# Building a binder on a 4Fe-4S protein: an annotated walk-through

Target, a 4Fe-4S binding protein from Actinomycetota: MSKDYAFSHDPKRCIKCYTCEIACKQWRGIDPGAFKLRRVYEVTTGSFPQVTRTFHSIACMHCPDAPCIPACSPGAISKNPADGIVRVDASKCNGCRECLEACPFSVPAFDSDGIMHLCDLCADRLAYGKQPICVEACPTHALRWRLSEKGCG
Starting design, an 80-residue minibinder: QSPEEELRRLLEEYPPEHPEDAEPVLKAHFIGLYIQELQEEYGFSEEEVEEALRRMERLLVRDASLSEMSEEFRRILRSR

Folding the sequences together gives this model.
């Protein structure tokens, strides 16, 4: 069953170059280091001696039924029905990390103050007809994006 | 077969959709190809890659040139 996620990623095209992470940090002004909204990782599958490595890039998928929203008891996380973007109101976040436990992709990221942040689909870029910087920067086009089809209210 | 030549080839095949993003995308590509090379050719561990990323990301914050990034890559290799 296909999901209306904001991003898709083709592991066959990915070369684990980290360009998407670098571009995201550069666009969002995120300091060098472990805090990041988009994460590149490797998965090893199979059994010796038939072991396969695949490369992946993940950020908030802006899920149609985002489990992080009901998990957030202070109500800091919401999904805008007009664009489908899941957002965090930092002033309401209490740092409890329940959203991380609820997210099937483990993408909630916490800054040095314990406040949760998510990819926002580069909404500032979308407002000017541009695509997310991570997609723009991916050299092999392994990373693609979309807005959800309008069928929600 | 230099990283610069490989980057030029990739940019010709996959140019940025918006020209005004060319420089930040180019710099991200440049670093990305070096990071990929550290892993594939030199066998850098995940920890070594994370440190290399941190060093190259600091250069981006300082708006460093591609030449400065290339020199930092060489320093990373020499320090291993």
């Amino acid at each position: 069953m296909s999901k209306d996620y904001a991003f898709s990623h083709d592991p066959k095209r990915c070369i684990k170059c980290y360009t998407c992470e670098i571009a995201c940090k550069q666009w969002r002004g995120i300091d060098p280091g472990a805090f990041k909204l988009r994460r590149v990782y490797e998965v090893t599958t199979g059994s010796f001696p038939q072991v396969t490595r695949t490369f992946h890039s993940i950020a908030c998928m802006h899920c149609p039924d985002a489990p992080c929203i009901p998990a957030c008891s202070p109500g800091a996380i919401s999904k805008n029905p007009a664009d489908g973007i899941v957002r965090v109101d930092a002033s309401k976040c209490n740092g409890c990390r329940e959203c991380l436990e609820a997210c099937p992709f483990s993408v909630p990221a916490f800054d040095s103050d314990g406040i949760m942040h998510l990819c926002d689909l580069c909404a500032d870029r979308l407002a000017y007809g541009k695509q997310p910087i991570c997609v723009e920067a991916c050299p092999t086009h392994a990373l693609r994006w979309r807005l959800s089809e309008k069928g929600c209210g | 077969q230099s990283p610069e030549e490989e980057l030029r080839r990739l940019l010709e095949e996959y140019p940025p959709e918006h020209p005004e993003d060319a420089e930040p995308v180019l710099k991200a590509h440049f670093i990305g190809l070096y990071i990929q090379e550290l892993q594939e050719e030199y066998g850098f561990s995940e920890e070594e890659v994370e440190e290399a990323l941190r060093r190259m990301e600091r250069l981006l914050v300082r708006d460093a040139s591609l030449s400065e990034m290339s020199e930092e890559f060489r320093r990373i290799l020499r320090s291993r």

Proteins of this class hold iron-sulfur clusters through cysteines and commonly carry electrons. The target site mixes greasy and charged patches. Tyr18, Ile22, Ala23 and Pro32 offer nonpolar surface, as do Ala137 and Pro139. Around them sit positive residues (Lys16, Lys25, Arg125, Lys130) and negative ones (Glu42, Glu136).

The starting binder covers this site with a loop and two helices. In the loop, Tyr14 lies against target Pro139, Thr140 and His141, while Glu17 and His18 sit near target Glu136 and Lys130. Helix 2 runs across the middle: Val25 meets target Ala137, Ala28 meets Ile22 and Ala23, Ile31 meets Ile22, and Ile35 meets Tyr18. Helix 3 adds Leu53 against target Tyr18 and Ile22, and Glu57 in a salt bridge with target Lys25.

Both the complex structures and the verdicts drawn from them are computed; nothing here has been measured. Each trial alters the parent, meaning the best design so far, and a replacement is carried forward only if the new design ranks better. Try to guess each result from the contacts before reading on.

1. Trial 1 makes three replacements: histidine 18 to asparagine, glutamine 39 to methionine, and glutamate 57 to glutamine. In the parent, His18 rests on target Lys130 and its backbone hydrogen-bonds to target Glu136. The Gln39 side chain hydrogen-bonds to target Lys16, and Glu57 forms a salt bridge with target Lys25. The combination is predicted to be strongly deleterious, so the parent stays. Asn18 keeps the old contacts, but Met39 only packs, against target Lys16 and Tyr18, and Gln57 touches Pro32 alone. A likely reason is that neutral glutamine cannot replace the charge pairing with Lys25, though the three changes are not separated.

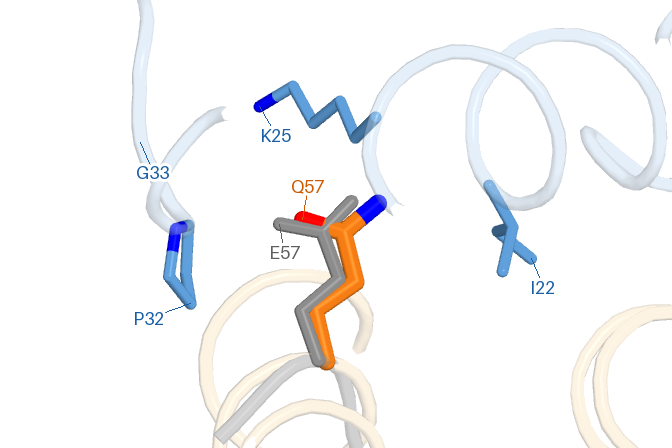
Glutamate 57 to glutamine, with the old side chain gray, the new one orange and target residues Ile22, Lys25, Pro32 and Gly33 blue. Throughout, dashed lines are the polar contacts of just the one model drawn; the text counts only contacts that most of the models share.

2. Trial 2 pairs glutamate 17 to leucine with glutamine 36 to methionine. Glu17 hydrogen-bonds to target Gln131, and its backbone does so to target Glu136, whose like charge is close by. Gln36 packs against target Ile15 and Cys17. The predicted effect is neutral, and the parent is kept. Leu17 retains the backbone hydrogen bond but loses the one to Gln131, while Met36 touches the same two residues as before. Perhaps removing the like charge near Glu136 makes up for the lost hydrogen bond.

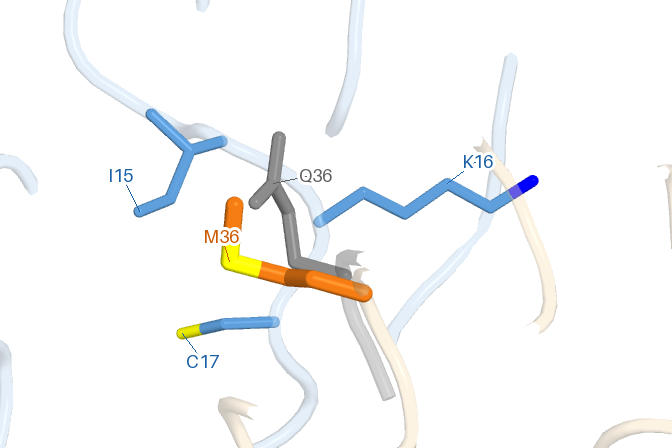
Glutamine 36 to methionine, beside target residues Ile15, Lys16 and Cys17.

3. Trial 3 combines tyrosine 14 to arginine with glutamine 36 to valine. Tyr14 packs on target Pro139, Thr140 and His141; Gln36 again covers Ile15 and Cys17. This design comes out ahead in the prediction and becomes the new parent. The Arg14 side chain hydrogen-bonds to the target backbone at Val135 and Cys138 and still packs on His141, while Val36 holds both of the old contacts. The polar, charged arginine probably helps by adding hydrogen bonds that tyrosine did not make, but valine 36 may share the credit.

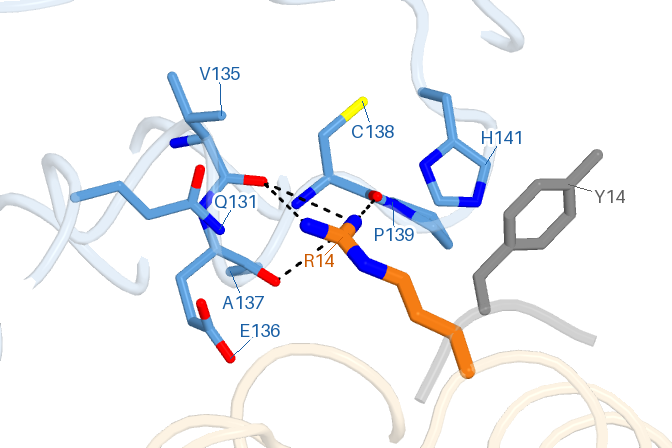
Tyrosine 14 to arginine, near target residues Val135, Glu136, Cys138, Pro139 and His141.

4. Trial 4 tests histidine 18 to glutamine together with isoleucine 31 to arginine. His18 packs on target Lys130, and Ile31 packs on target Ile22. The predicted effect is strongly negative, and the parent is unchanged. The model no longer places the binder reliably, so there are no new contacts to interpret. One plausible cause is the positive charge that Arg31 brings to a spot where a nonpolar side chain had faced nonpolar Ile22.

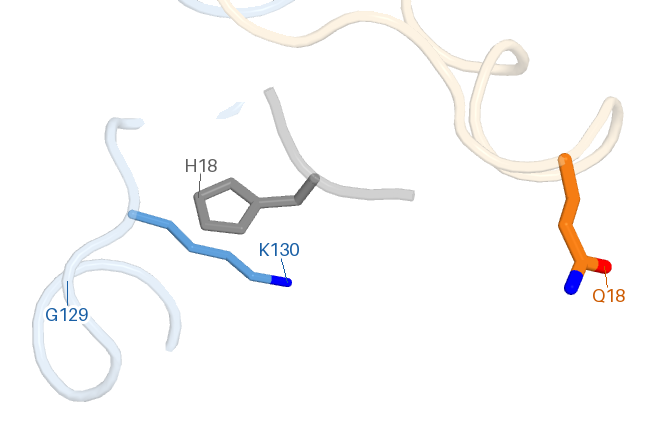
Histidine 18 to glutamine, laid onto the earlier design's pose, with target residues Gly129 and Lys130.

5. Trial 5 changes proline 16 to aspartate, leucine 53 to alanine and arginine 58 to alanine. Pro16 makes only marginal contact with target Glu136, Leu53 packs on Tyr18 and Ile22, and Arg58 packs on Pro32. The trio ranks far worse than the parent, which remains in place. Asp16 and Ala53 have no lasting contact with the target, and Ala58 only grazes Pro32. Contacts from Arg14, Glu17 and His18 in the loop disappear too. Alanine is probably too small to fill leucine's place against Tyr18 and Ile22, although the trial cannot isolate that loss.

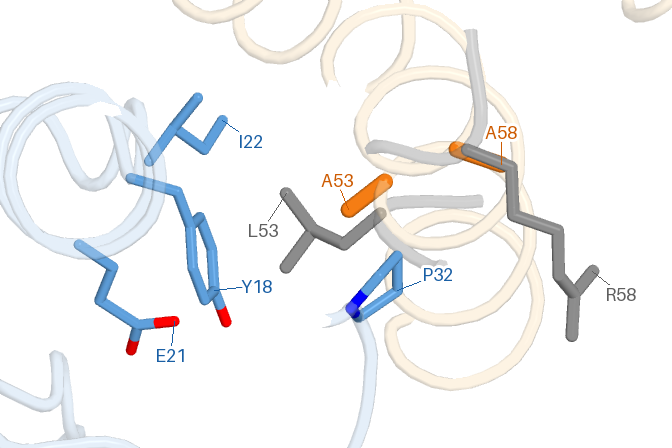
Leucine 53 and arginine 58, both to alanine, with target residues Tyr18, Glu21, Ile22 and Pro32.

6. Trial 6 replaces glycine 32 with tyrosine and arginine 54 with valine. Gly32 lies at the edge of contact with target Cys17, Thr19 and Ile22, while Arg54 packs on target Gly33. Together they are predicted to be strongly deleterious, and the parent stands. No dependable placement of the binder emerges, so the new side chains cannot be read in detail. A large tyrosine where glycine had no side chain may simply lack room.

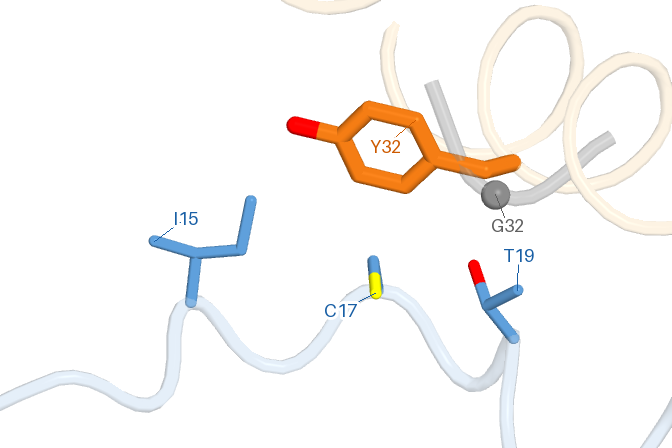
Glycine 32 to tyrosine, beside target residues Ile15, Cys17 and Thr19.

7. Trial 7 brings glutamate 17 to leucine back, now with alanine 28 to tyrosine and histidine 29 to glutamine. Glu17 has its backbone hydrogen bond to target Glu136, with the like charges still close. Ala28 packs on Ile22 and Ala23; the His29 side chain hydrogen-bonds to the backbone of Ala137 and packs on Pro139. The predicted effect is positive, and all three replacements enter the new parent. Leu17 now packs on Glu136, Tyr28 reaches Gln26 as well as Ile22 and Ala23, and Gln29 preserves both of histidine's contacts. Tyrosine's greater size likely explains the wider contact at position 28, but the gain belongs to the set.

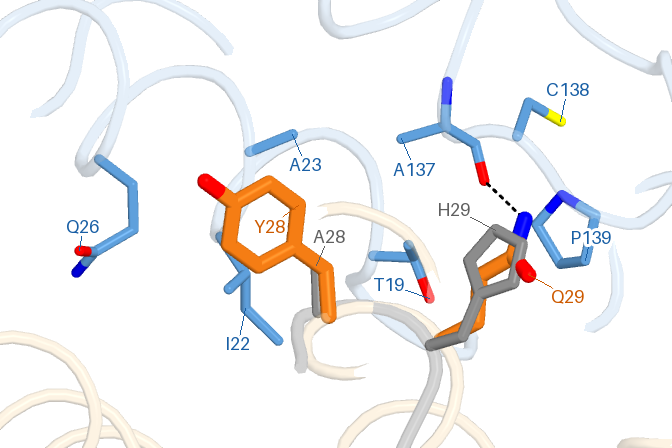
Alanine 28 to tyrosine and histidine 29 to glutamine, among target residues Ile22, Ala23, Gln26, Ala137 and Pro139.

8. Trial 8 makes valine 25 phenylalanine, isoleucine 31 threonine and glutamate 57 aspartate. Val25 packs on target Ala137, Ile31 on Ile22, and Glu57 pairs with Lys25 while touching Pro32. This version falls far behind in the prediction, leaving the parent as it was. Again the binder has no trustworthy placement, so the contacts cannot assign blame. Threonine is smaller and more polar than isoleucine, which may weaken the nonpolar match to Ile22.

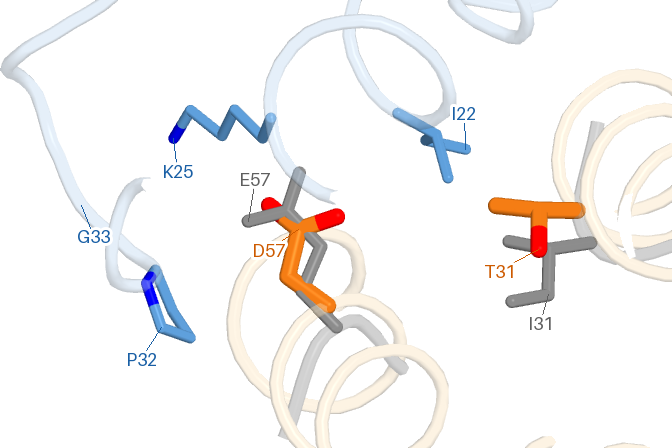
Glutamate 57 to aspartate and isoleucine 31 to threonine, laid onto the earlier design's pose, with target residues Ile22, Lys25 and Pro32.

9. Trial 9 joins valine 25 to isoleucine with arginine 54 to valine, the latter also present in trial 6. Val25 touches target Ala137, and Arg54 packs on Gly33. The pair ranks about level with the parent and is not adopted. Ile25 spreads to Ile133 and Glu136 as well as Ala137, whereas Val54 only skims Pro32 and Gly33. The slightly larger isoleucine may gain about as much contact as valine 54 gives up.

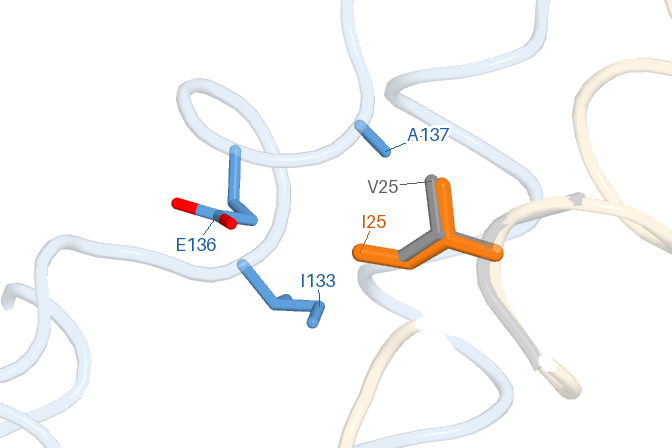
Valine 25 to isoleucine, near target residues Ile133, Glu136 and Ala137.

10. Trial 10 tries glutamine 29 to arginine and glutamate 46 to leucine. The Gln29 side chain hydrogen-bonds to the backbone of target Ala137 and packs on Pro139. Glu46 forms a salt bridge with Lys16, despite the like charge of nearby Glu42. The prediction sees no real difference, so the parent is retained. Arg29 hydrogen-bonds to the target backbone at Glu136, Ala137 and Cys138, while Leu46 scarcely meets Tyr18. The added hydrogen bonds may offset the salt bridge that uncharged leucine cannot make.

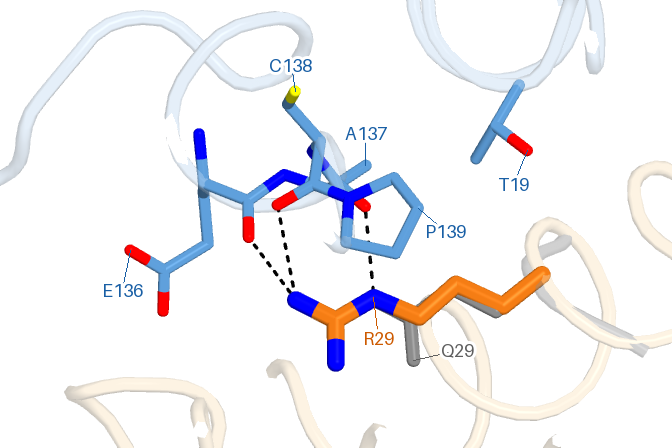
Glutamine 29 to arginine, facing target residues Glu136, Ala137, Cys138 and Pro139.

11. Trial 11 swaps glutamate 20 for glutamine and glutamate 57 for arginine. The two glutamates form salt bridges with target Lys130 and Lys25, respectively, and Glu57 also packs on Pro32. The predicted effect is strongly negative, and the parent holds. Gln20 hydrogen-bonds to Lys130 and packs on it; Arg57 hydrogen-bonds to Gln26 and to the backbone of target Ile30, and keeps Pro32. Even so, both salt bridges are gone, and Arg57 probably suffers from sharing its positive charge with nearby Lys25.

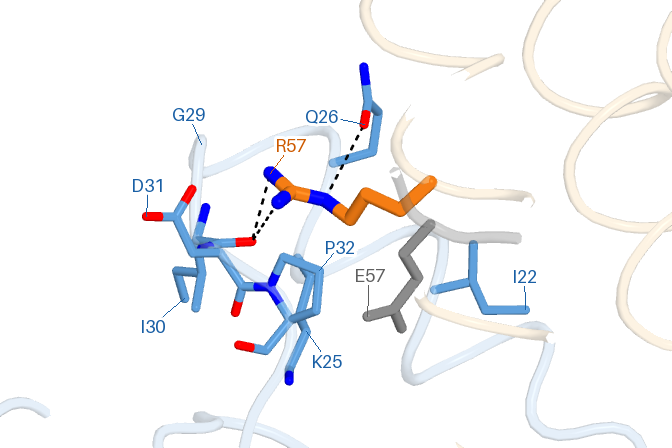
Glutamate 57 to arginine, with target residues Lys25, Gln26, Ile30 and Pro32.

12. Trial 12 changes arginine 58 to glutamate and leucine 60 to isoleucine. Arg58 packs on target Pro32, and Leu60 packs on Gln26. The outcome is neutral in the prediction, and the parent is kept. Glu58 and Ile60 touch the same target residues as their predecessors. Leucine and isoleucine are alike in size and greasiness, which fits the lack of change.

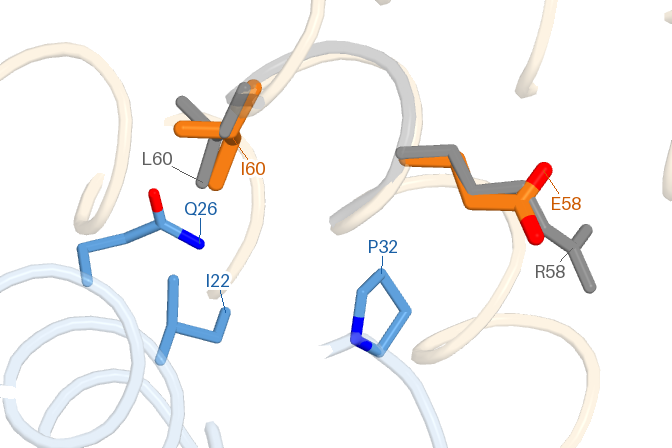
Leucine 60 to isoleucine and arginine 58 to glutamate, with target residues Ile22, Gln26 and Pro32.

13. Trial 13 sets glutamate 6 to arginine beside arginine 54 to valine. Glu6 has no lasting contact with the target, and Arg54 packs on Gly33. The pair is predicted to be beneficial and forms the new parent. Arg6 only brushes Ile15, Val54 skims Pro32 and Gly33, and the unchanged Leu10 now packs on Thr140. These modest contacts do not explain the improvement, and the credit cannot be divided.

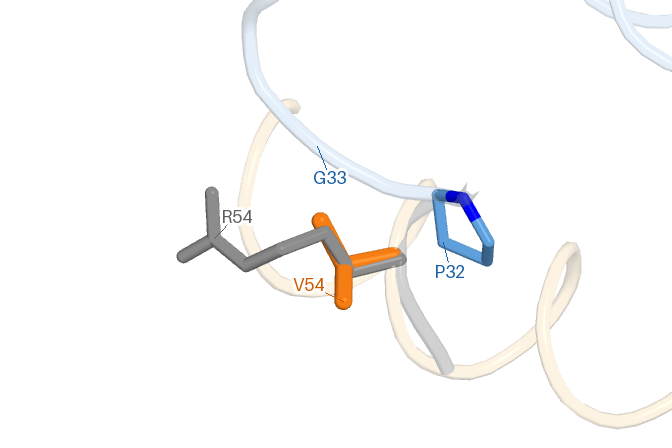
Arginine 54 to valine, next to target residues Pro32 and Gly33.

14. Trial 14 alters lysine 27 to arginine, isoleucine 31 to glycine and valine 36 to alanine. Lys27 has no steady target contact, Ile31 packs on Ile22, and Val36 packs on Ile15 and Cys17. The new design ranks far worse, so the parent is untouched. The binder's position is once more uncertain in the model. Glycine and alanine offer much less nonpolar surface than the residues they replace, a likely but unseparated cause.

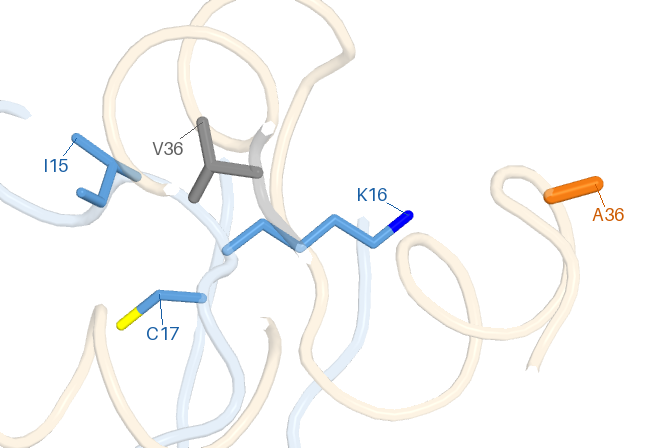
Valine 36 to alanine, laid onto the earlier design's pose, beside target residues Ile15, Lys16 and Cys17.

15. Trial 15 takes glutamine 39 to glutamate and valine 49 to phenylalanine. The Gln39 side chain hydrogen-bonds to the backbone of target Lys16, and Val49 packs on Tyr18. The design comes out behind in the prediction, and the parent remains. Glu39 gains salt bridges with target Lys16 and Arg53 but lies near the like charge of Glu42. Phe49 makes no steady contact, and Glu46 loses its links to Lys16 and Tyr18. Phenylalanine may be too bulky for valine's place.

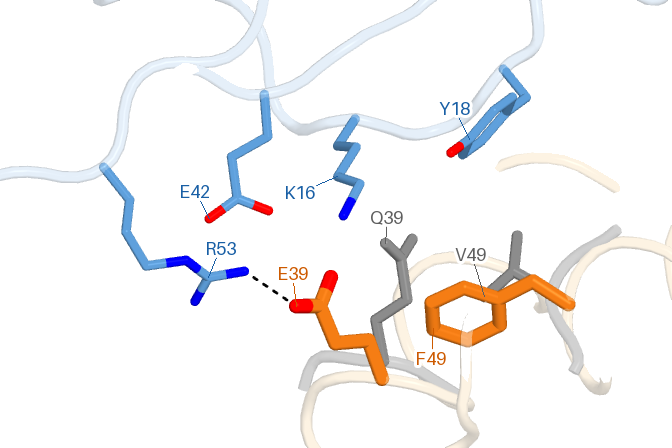
Glutamine 39 to glutamate and valine 49 to phenylalanine, with target residues Lys16, Tyr18, Glu42 and Arg53.

16. Trial 16 puts glycine at valine 25 and threonine at tyrosine 28. Val25 packs on target Ala137; Tyr28 covers Ile22, Ala23 and Gln26. The double replacement is predicted to be deleterious, and the parent is kept. Gly25 has no steady contact, and Thr28 keeps Ile22 and Ala23 but not Gln26. Both new residues are smaller, which probably leaves less of the target covered.

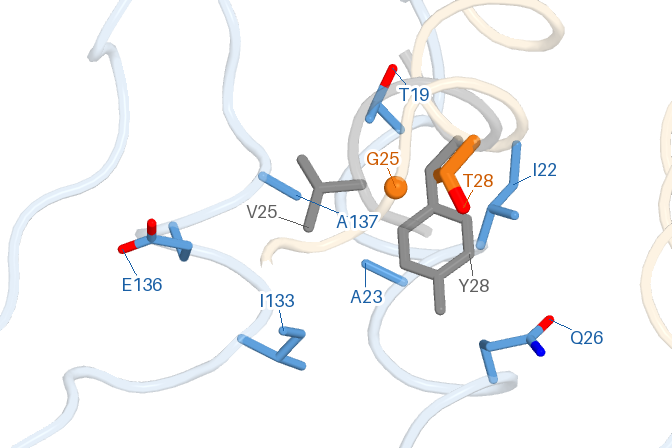
Tyrosine 28 to threonine and valine 25 to glycine, near target residues Ile22, Ala23, Gln26, Ile133 and Ala137.

The best design overall is the parent formed in trial 13, predicted to be far better than the start. It carries arginine 6, arginine 14, leucine 17, tyrosine 28, glutamine 29, valine 36 and valine 54.

Final design: QSPEERLRRLLEERPPLHPEDAEPVLKYQFIGLYIVELQEEYGFSEEEVEEALVRMERLLVRDASLSEMSEEFRRILRSR

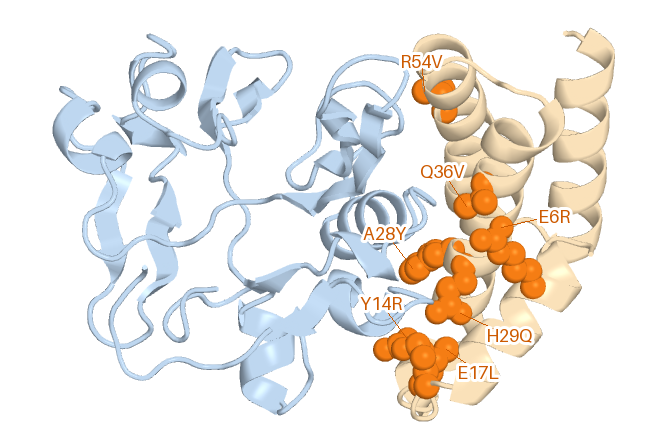
The whole final complex, with the target pale blue, the binder pale orange and the side chains that differ from the start shown as orange spheres.

What this target wants, according to the predictions, is a greasy core framed by well-placed charges. On helix 2, keep isoleucine at 31 against target Ile22: arginine, threonine and glycine all appear in heavily penalized designs, though never alone. Position 25 favors a mid-sized nonpolar residue; isoleucine is tolerated, while glycine and phenylalanine occur in losing sets. Tyrosine suits 28, and valine or methionine suits 36 better than alanine seems to. Avoid bulk at glycine 32, the likelier culprit in trial 6, since valine 54 is tolerated elsewhere. On helix 3, leucine 53 and valine 49 appear worth keeping.

Among the charges, glutamate 57 opposite target Lys25 stands out: glutamine, aspartate and arginine all accompany large predicted losses. Glutamate 20 opposite Lys130 also looks worth keeping, on thinner evidence. Near target Glu136, leucine 17 is acceptable or better, and arginine 14 can reach the target backbone close by. Positions 58 and 60 tolerate the similar-sized swaps tried. Because every trial combines replacements, these remain leanings to test one residue at a time.